Side-chain changes in a nanobody designed against a Candida Pop8-like protein

The starting design was a 120-residue nanobody (VHH) modelled against the strands and adjoining loops of the Ribonucleases P/MRP subunit Pop8-like domain-containing protein from Candida. All structures and binding outcomes were computed predictions, not measurements.

Target sequence: MNNYTNYYLFEQSFPDPSIHQDETKLLEYDNNIDIDMITWKSIILLSLNKLYGLIGESSPFDLLTKIDSKTILIRIHKDDFFKFNNSLMSWTFNLNMYYPIDVGCYVKVINLGEFVGLSI

Starting binder sequence: QVQLQESGGGLVQPGGSLRLSCAASGLTRIAIPMSWYRQAPGKERELVATTIVGEDEPQYADSVKGRFTISRDNAKNTVSLQMNSLKPEDTAVYYCNLLILRRGELIHYWGQGTQVTVSS

Here is the predicted structure of the unmutated complex.
């Protein structure tokens, strides 16, 4: 068996596009927020619990490394991906749960797919 | 911007060894996977080995498992492929590949390739 898992990037993002025009809040966000591994785990587990309860919360995943202050690389079993994607897409939360900034946010999922090169 | 230069190819007898190296310049973001591909005459490019930041265990094509070892050095922005017990069917042009995340977009960078020829 080759691989039962796929790789994804989870990127903290904003559901309200007008926040991109609030220069003061974006600067505060960009300069002050560095989401740590414990916070990423909390966000993921809360989102799974909210949509799927304790059974969702028991879904295994591996947080591999931070790519930048707002993006993490994660490994998930292929059969479980839809639970994570659905849970994160359906949940917006205020970042003030974790940091002293009042902004609504969600986690955007980026699928890395297979590492087969593109034909050109 | 980002440029990849492969080295270490050449002519070798069956059962011999070669070490390929790929040096990246202009890299401002961590490459999530670093990979080696190969293309034999008349065949499509195929994945040989890949290593993902934050993972201990690389992935290999079945045809090279146990013979090839991929490694990366993030401080030097290099990826290497140690090729042992080489066979005539390993003859190909070998390419390194990096995948970078930039503002929610996955971007592939390719080297120009280095020739490996296994022949008596």
């Amino acid at each position: 068996m080759n691989n039962y898992t796929n790789y994804y990037l989870f990127e903290q993002s904003f559901p309200d596009p007008s926040i991109h025009q609030d220069e003061t809040k974006l600067l505060e966000y960009d300069n002050n927020i560095d989401i740590d591994m414990i916070t990423w785990k909390s966000i993921i587990l809360l989102s799974l619990n909210k949509l799927y309860g304790l059974i969702g919360e028991s879904s295994p995943f591996d947080l591999l490394t931070k790519i930048d202050s707002k993006t993490i690389l994660i490994r998930i079993h292929k059969d479980d991906f839809f639970k994570f994607n659905n849970s994160l897409m359906s949940w917006t939360f205020n970042l003030n749960m974790y940091y002293p900034i009042d902004v609504g946010c969600y986690v955007k999922v980026i699928n890395l797919g297979e590492f087969v090169g593109l034909s050109i | 911007q980002v440029q990849l230069q492969e080295s270490g190819g050449g002519l070798v007898q069956p059962g011999g060894s070669l070490r390929l190296s790929c040096a990246a310049s202009g890299l401002t973001r961590i490459a999530i996977p670093m990979s080696w591909y190969r293309q034999a005459p008349g065949k499509e490019r195929e994945l040989v080995a890949t290593t993902i930041v934050g993972e201990d265990e690389p992935q290999y094509a079945d045809s090279v498992k146990g013979r090839f070892t991929i490694s990366r050095d993030n401080a030097k922005n290099t990826v290497s492929l140690q090729m042992n017990s080489l066979k005539p069917e390993d003859t190909a042009v070998y390419y390194c590949n990096l995948l970078i995340l930039r503002r929610g977009e996955l971007i592939h960078y390719w080297g120009q390739g280095t020739q490996v020829t296994v022949s008596s």

Numbering is sequential along each chain, not by an antibody scheme. In CDR1, Arg29 formed a salt bridge with target Asp68, while Ile30 and Ile32 lay against target Ile67, Leu9 and Leu73. CDR2 gathered around target Tyr7, with binder Glu55 also pairing with target Arg75. In CDR3, Leu101 and Leu106 covered target Leu9, Ile110 and Leu112. Framework Tyr37 hydrogen-bonded to the backbone of target Gly117.

1. The predicted affinity of V53E+E55W+L101I came out behind that of the incumbent (the best design so far, here the start). Previously, CDR2 Val53 had rested on target Thr65, Glu55 had engaged target Tyr7, Leu64 and Arg75, and CDR3 Leu101 had met target Leu9. The variant could not be placed reliably, so loss of the salt bridge was only one possible cause.

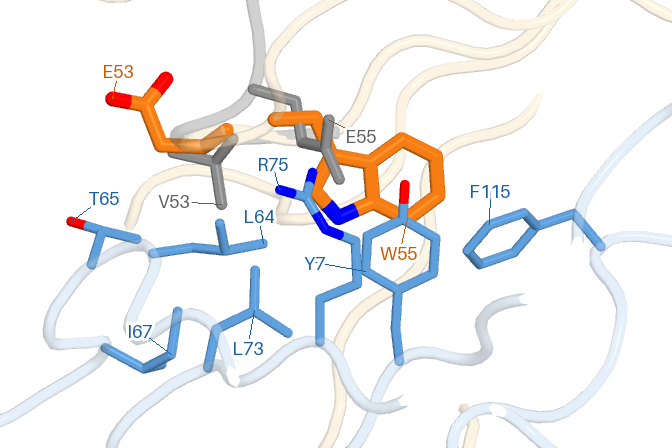
E55W and V53E laid onto the earlier pose near target Tyr7, Thr65 and Arg75, with old side chains gray, new ones orange and target residues blue. In every panel, a dashed line is a polar contact in that particular model; some don't hold up in repeat predictions, and the text doesn't count them.

2. By the model's reckoning, G54L+L101M+G104Y was a weaker binder than the incumbent. Besides replacing the leucine on target Leu9, it enlarged CDR2 Gly54, which had grazed target Leu64 and Thr65, and CDR3 Gly104, near target Glu11 and Ile110. No dependable pose emerged; the loops may have needed glycine's flexibility.

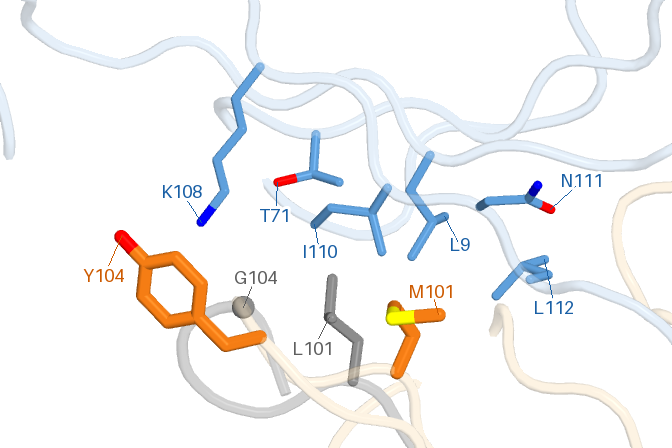
L101M and G104Y laid onto the earlier pose near target Leu9, Lys108 and Ile110.

3. With P33R+V53A, predicted affinity was lost. CDR1 Pro33 had made no lasting target contact, whereas Val53 had packed against target Thr65. The variant's placement was uncertain, leaving no new contacts to interpret.

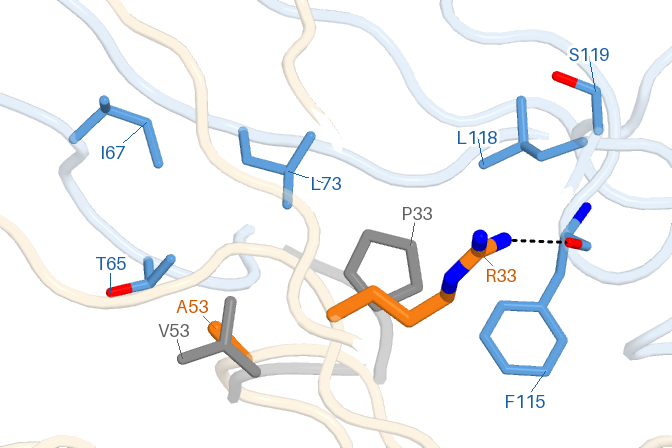
V53A and P33R near target Thr65, Phe115 and Leu118.

4. The binder bearing R29M underperformed the incumbent in the model. Neutral methionine could not retain the CDR1 salt bridge to target Asp68, a plausible cost in this background, although no trustworthy pose confirmed it.

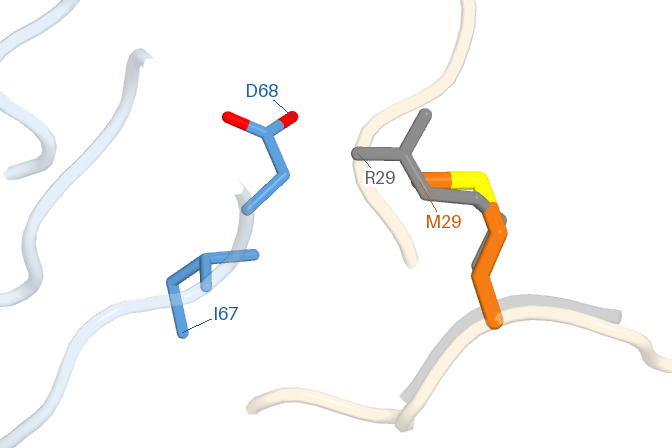
R29M beside target Ile67 and Asp68.

5. V53A alone was predicted to weaken the interaction. Trimming two methyl groups probably reduced CDR2 packing against target Thr65, but the binding mode was again unresolved.

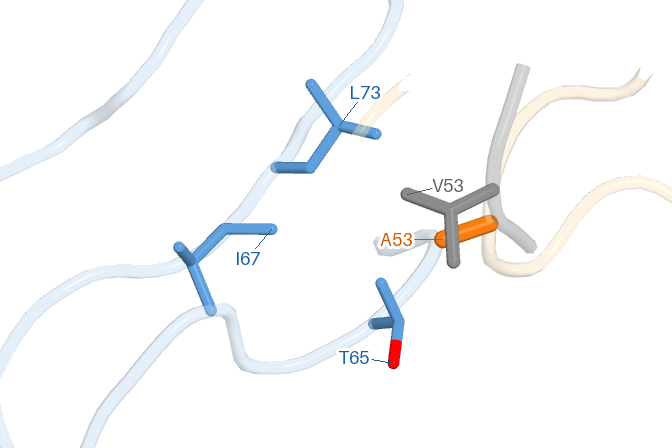
V53A beside target Thr65, Ile67 and Leu73.

6. The computed affinity of V53S+L101F+G104S fell behind the incumbent's. The changes replaced the nonpolar side chains on target Thr65 and Leu9 and removed a CDR3 glycine. Without a reliable pose, none could be singled out.

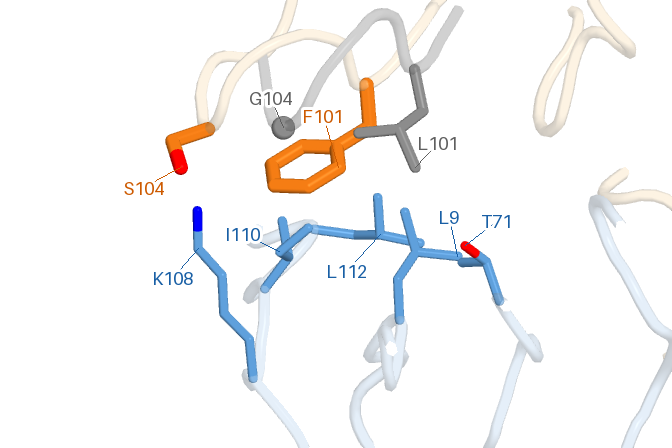
L101F and G104S laid onto the earlier pose near target Leu9, Thr71 and Ile110.

7. The model judged P33V+V53Y about as good a binder as the incumbent, which was retained. Binder Val33 gained packing with target Val116, and Tyr53 kept the contact with target Thr65. Binder Ile32 shifted from target Leu73 to Ile67, while binder Leu47 and Gln59 reached target Leu118. The added contacts brought no evident benefit.

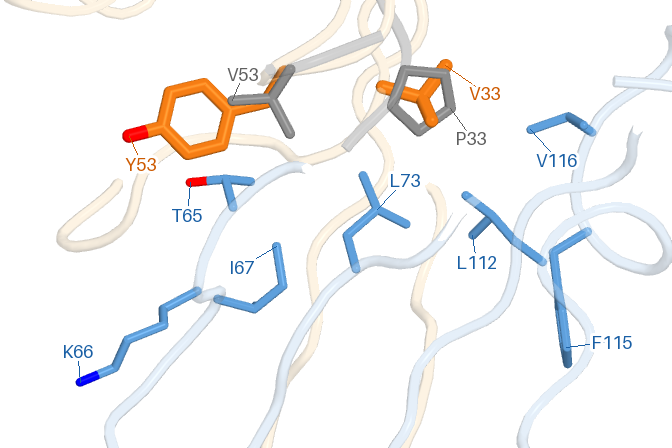
V53Y and P33V near target Thr65, Ile67 and Val116.

8. As a result of V53I+G54A, modelled affinity was lost. Both changes added bulk where CDR2 approached target Leu64 and Thr65, and no convincing pose was found. Since position 53 had accommodated tyrosine in trial 7, size there seemed an insufficient explanation; losing Gly54 may have mattered.

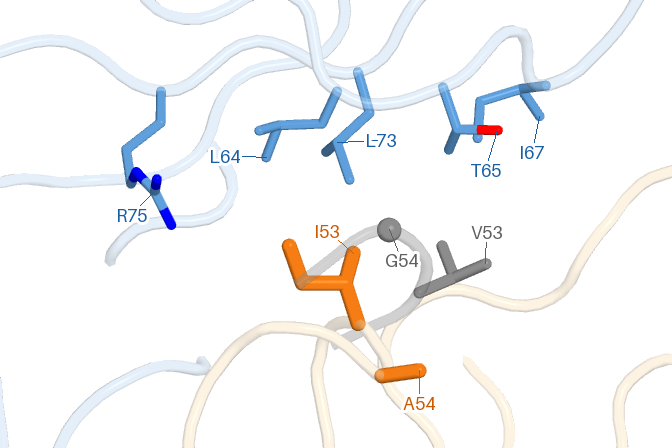
V53I and G54A beside target Leu64 and Thr65.

9. The binder bearing P33R+V53A+L101Y far outperformed the incumbent in the prediction and replaced it. Where Leu101 had packed only against target Leu9, Tyr101 spanned target Leu9, Glu11, Thr71 and Ile110 and hydrogen-bonded to Glu11. Binder Arg33 merely brushed target Phe115, and Ala53 had only glancing contacts around target Thr65. Binder Glu55 left target Leu64, and binder Gln59 lost its hydrogen bond to target Tyr7. Only L101Y separated this variant from trial 3, so it made the difference in that background. The ring presumably covered the nonpolar strand surface while its hydroxyl satisfied the neighbouring carboxylate, which the isoleucine, methionine and phenylalanine tried earlier could not do.

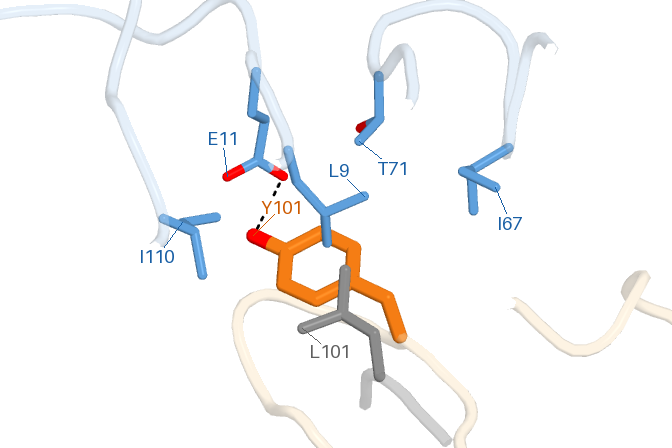
L101Y among target Leu9, Glu11, Thr71 and Ile110.

10. L99F left the predicted interaction about unchanged and was not adopted. CDR3 Leu99 had lacked a stable target contact, whereas Phe99 lay against target Leu112 and Phe115. The contacts did not explain why this packing added nothing.

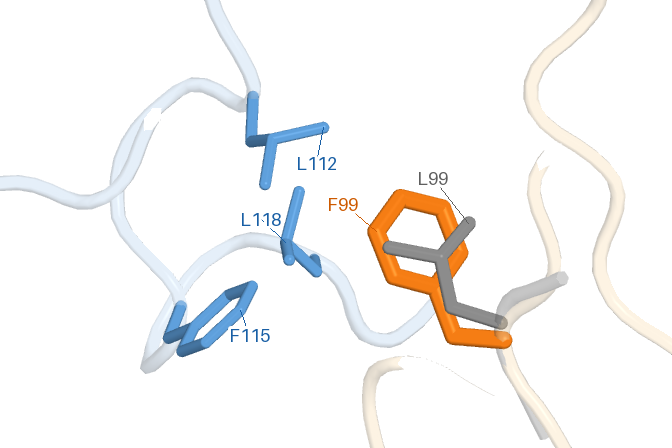
L99F near target Leu112, Phe115 and Leu118.

11. The predicted affinity of E55I+E57V+Q59F came out far behind the incumbent's. In CDR2, Ile55 packed against target Tyr7 and Leu64 but gave up glutamate's hydrogen bond to target Tyr7 and salt bridge to target Arg75. Binder positions 57 and 59 had both skimmed target Met1; Val57 lost touch, while Phe59 settled against it. Binder Ile52 also left target Tyr7. Nonpolar packing apparently could not replace the polar bonds.

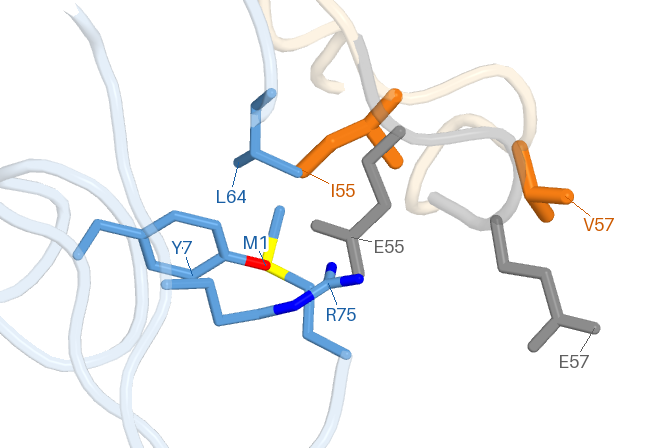
E55I and E57V near target Met1, Tyr7, Leu64 and Arg75.

12. By the model's reckoning, R29M+E55D was a stronger binder, and it became the incumbent. Asp55 lost glutamate's packing against target Tyr7 but kept the hydrogen bond to it and the salt bridge to target Arg75, perhaps with less flexibility to surrender. Met29 exchanged the salt bridge to target Asp68 for a light touch on target Ile67, and binder Leu106 gained target Phe115. R29M alone had fared worse in trial 4, but the background had since changed, so neither change could be credited separately.

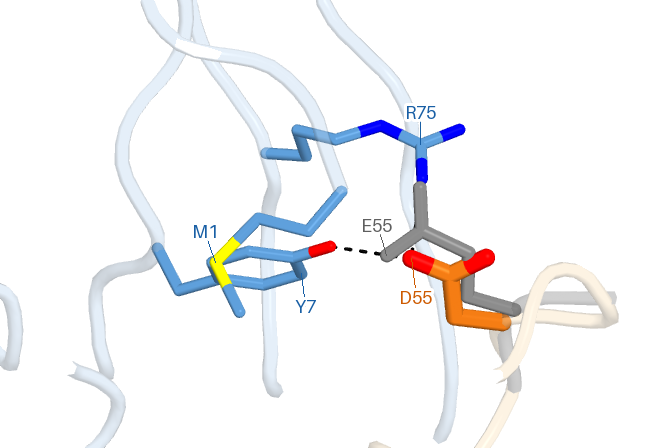
E55D beside target Met1, Tyr7 and Arg75.

13. With L99F, made on the new incumbent, predicted affinity was gained, and the change was carried forward. Leu99 had by now rested on target Phe115; Phe99 instead covered target Val116 and Gly117. Binder Arg33 gained a hydrogen bond to the target Val116 backbone, while binder Ile32 left target Ile67. The ring sat differently than in trial 10, suggesting that its value depended on how the binder met this target loop.

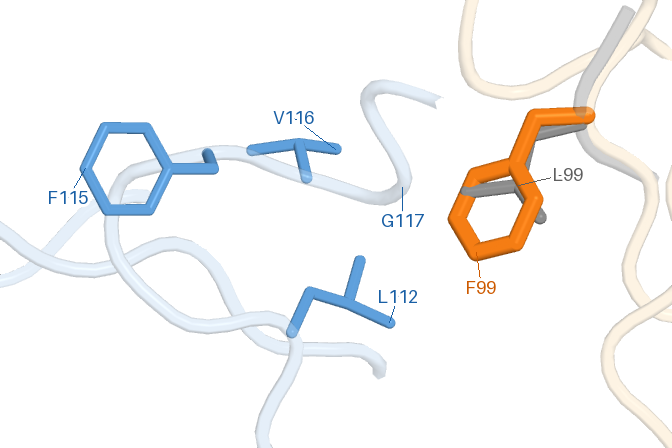
L99F near target Phe115, Val116 and Gly117.

14. The binder bearing T50S+L106Y greatly underperformed the incumbent in the model. CDR2 Ser50, lacking threonine's methyl group, lost the packing against target Leu118. CDR3 Tyr106 extended leucine's contact with target Leu112 to target Ile110 and Phe115, and binder Ala53 reached target Thr65. Either the missing methyl or a poorly accommodated ring could have outweighed these gains.

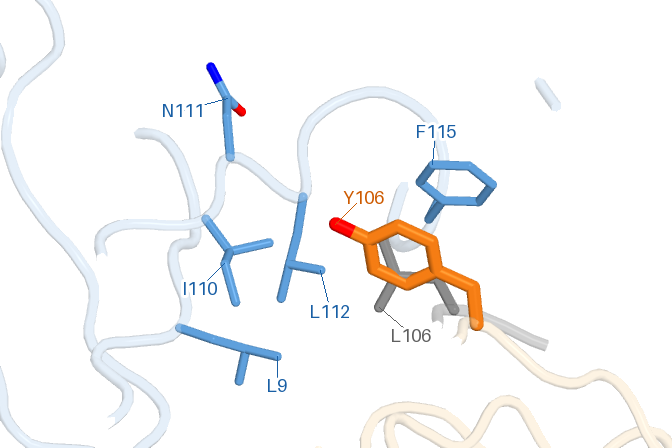
L106Y near target Ile110, Leu112 and Phe115.

15. S35T+Y101H sharply weakened the computed interaction. His101 stayed on target Leu9 and Ile110 but lost target Thr71 and Glu11, including the hydrogen bond. CDR1 Thr35 lost serine's marginal contact with target Leu118, and binder Arg33 lost its bond to the target Val116 backbone. Histidine's shorter reach was a likely cause, though it was not tested alone.

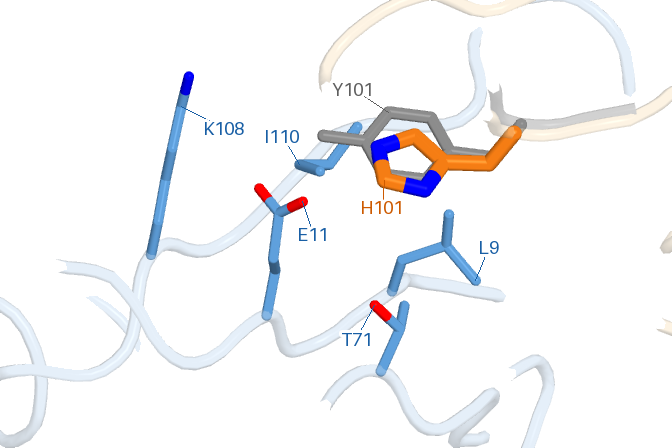
Y101H among target Leu9, Glu11, Thr71 and Ile110.

16. The predicted affinity of R33P+D55T+F99L fell far behind the incumbent's. Arg33 had hydrogen-bonded to the backbone of target Phe115 and Val116 and packed against target Val116 and Leu118; proline kept only the Val116 packing. Thr55 traded its polar bonds for packing with target Tyr7 and Leu64, and Leu99 retreated from target Val116 and Gly117 to Phe115. Binder Met29 lost its packing, and binder Ile30 its backbone hydrogen bond, with target Ile67. New contacts from binder Ile32 to target Ile67, and from binder Glu57 to target Met1 and Arg75, evidently did not compensate.

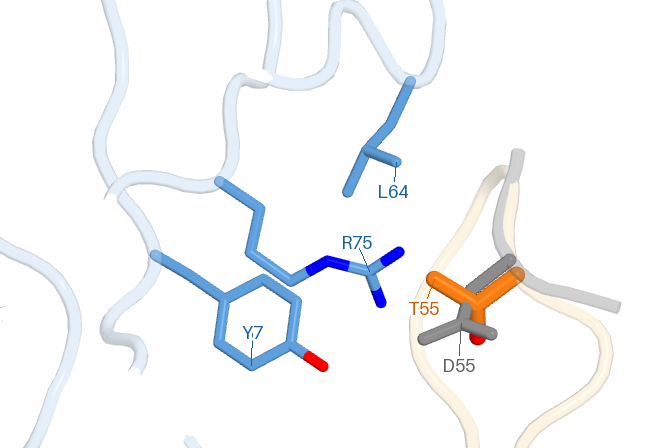
D55T beside target Tyr7, Leu64 and Arg75.

The best design came from trial 13 and carried R29M+P33R+V53A+E55D+L99F+L101Y. It was predicted to bind far better than the start, with a confidently modelled interface.

Final binder sequence: QVQLQESGGGLVQPGGSLRLSCAASGLTMIAIRMSWYRQAPGKERELVATTIAGDDEPQYADSVKGRFTISRDNAKNTVSLQMNSLKPEDTAVYYCNLFIYRRGELIHYWGQGTQVTVSS

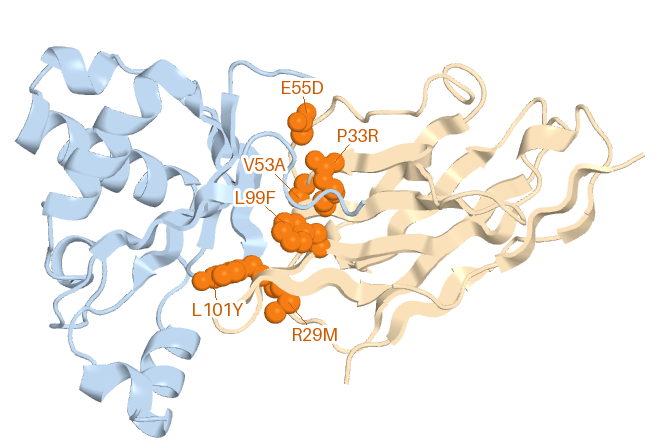
The final complex, with the target pale blue, the binder pale orange and side chains differing from the start as orange spheres.

The predictions favored three anchors. The best supported was tyrosine at binder position 101, covering target Leu9 and Ile110 while hydrogen-bonding to target Glu11. The second was a carboxylate at binder position 55, aspartate in the best design, linking target Tyr7 and Arg75. The third was a grip on the target loop from Phe115 to Ser119, where binder Arg33, Tyr37 and His108 bonded to the backbone and binder Phe99, Thr50 and Leu47 supplied packing. Nonpolar binder residues 29, 30, 32, 52 and 106 completed the cover of the strands.

The predictions disfavored variants that removed the acid at 55, shortened Tyr101, combined Ser50 with Tyr106, or replaced Gly54 or Gly104, although all involved several changes at once. Extra packing alone was no assurance of improvement, and R29M and V53A, each unfavorable singly in the starting design, were retained only in combination with other changes.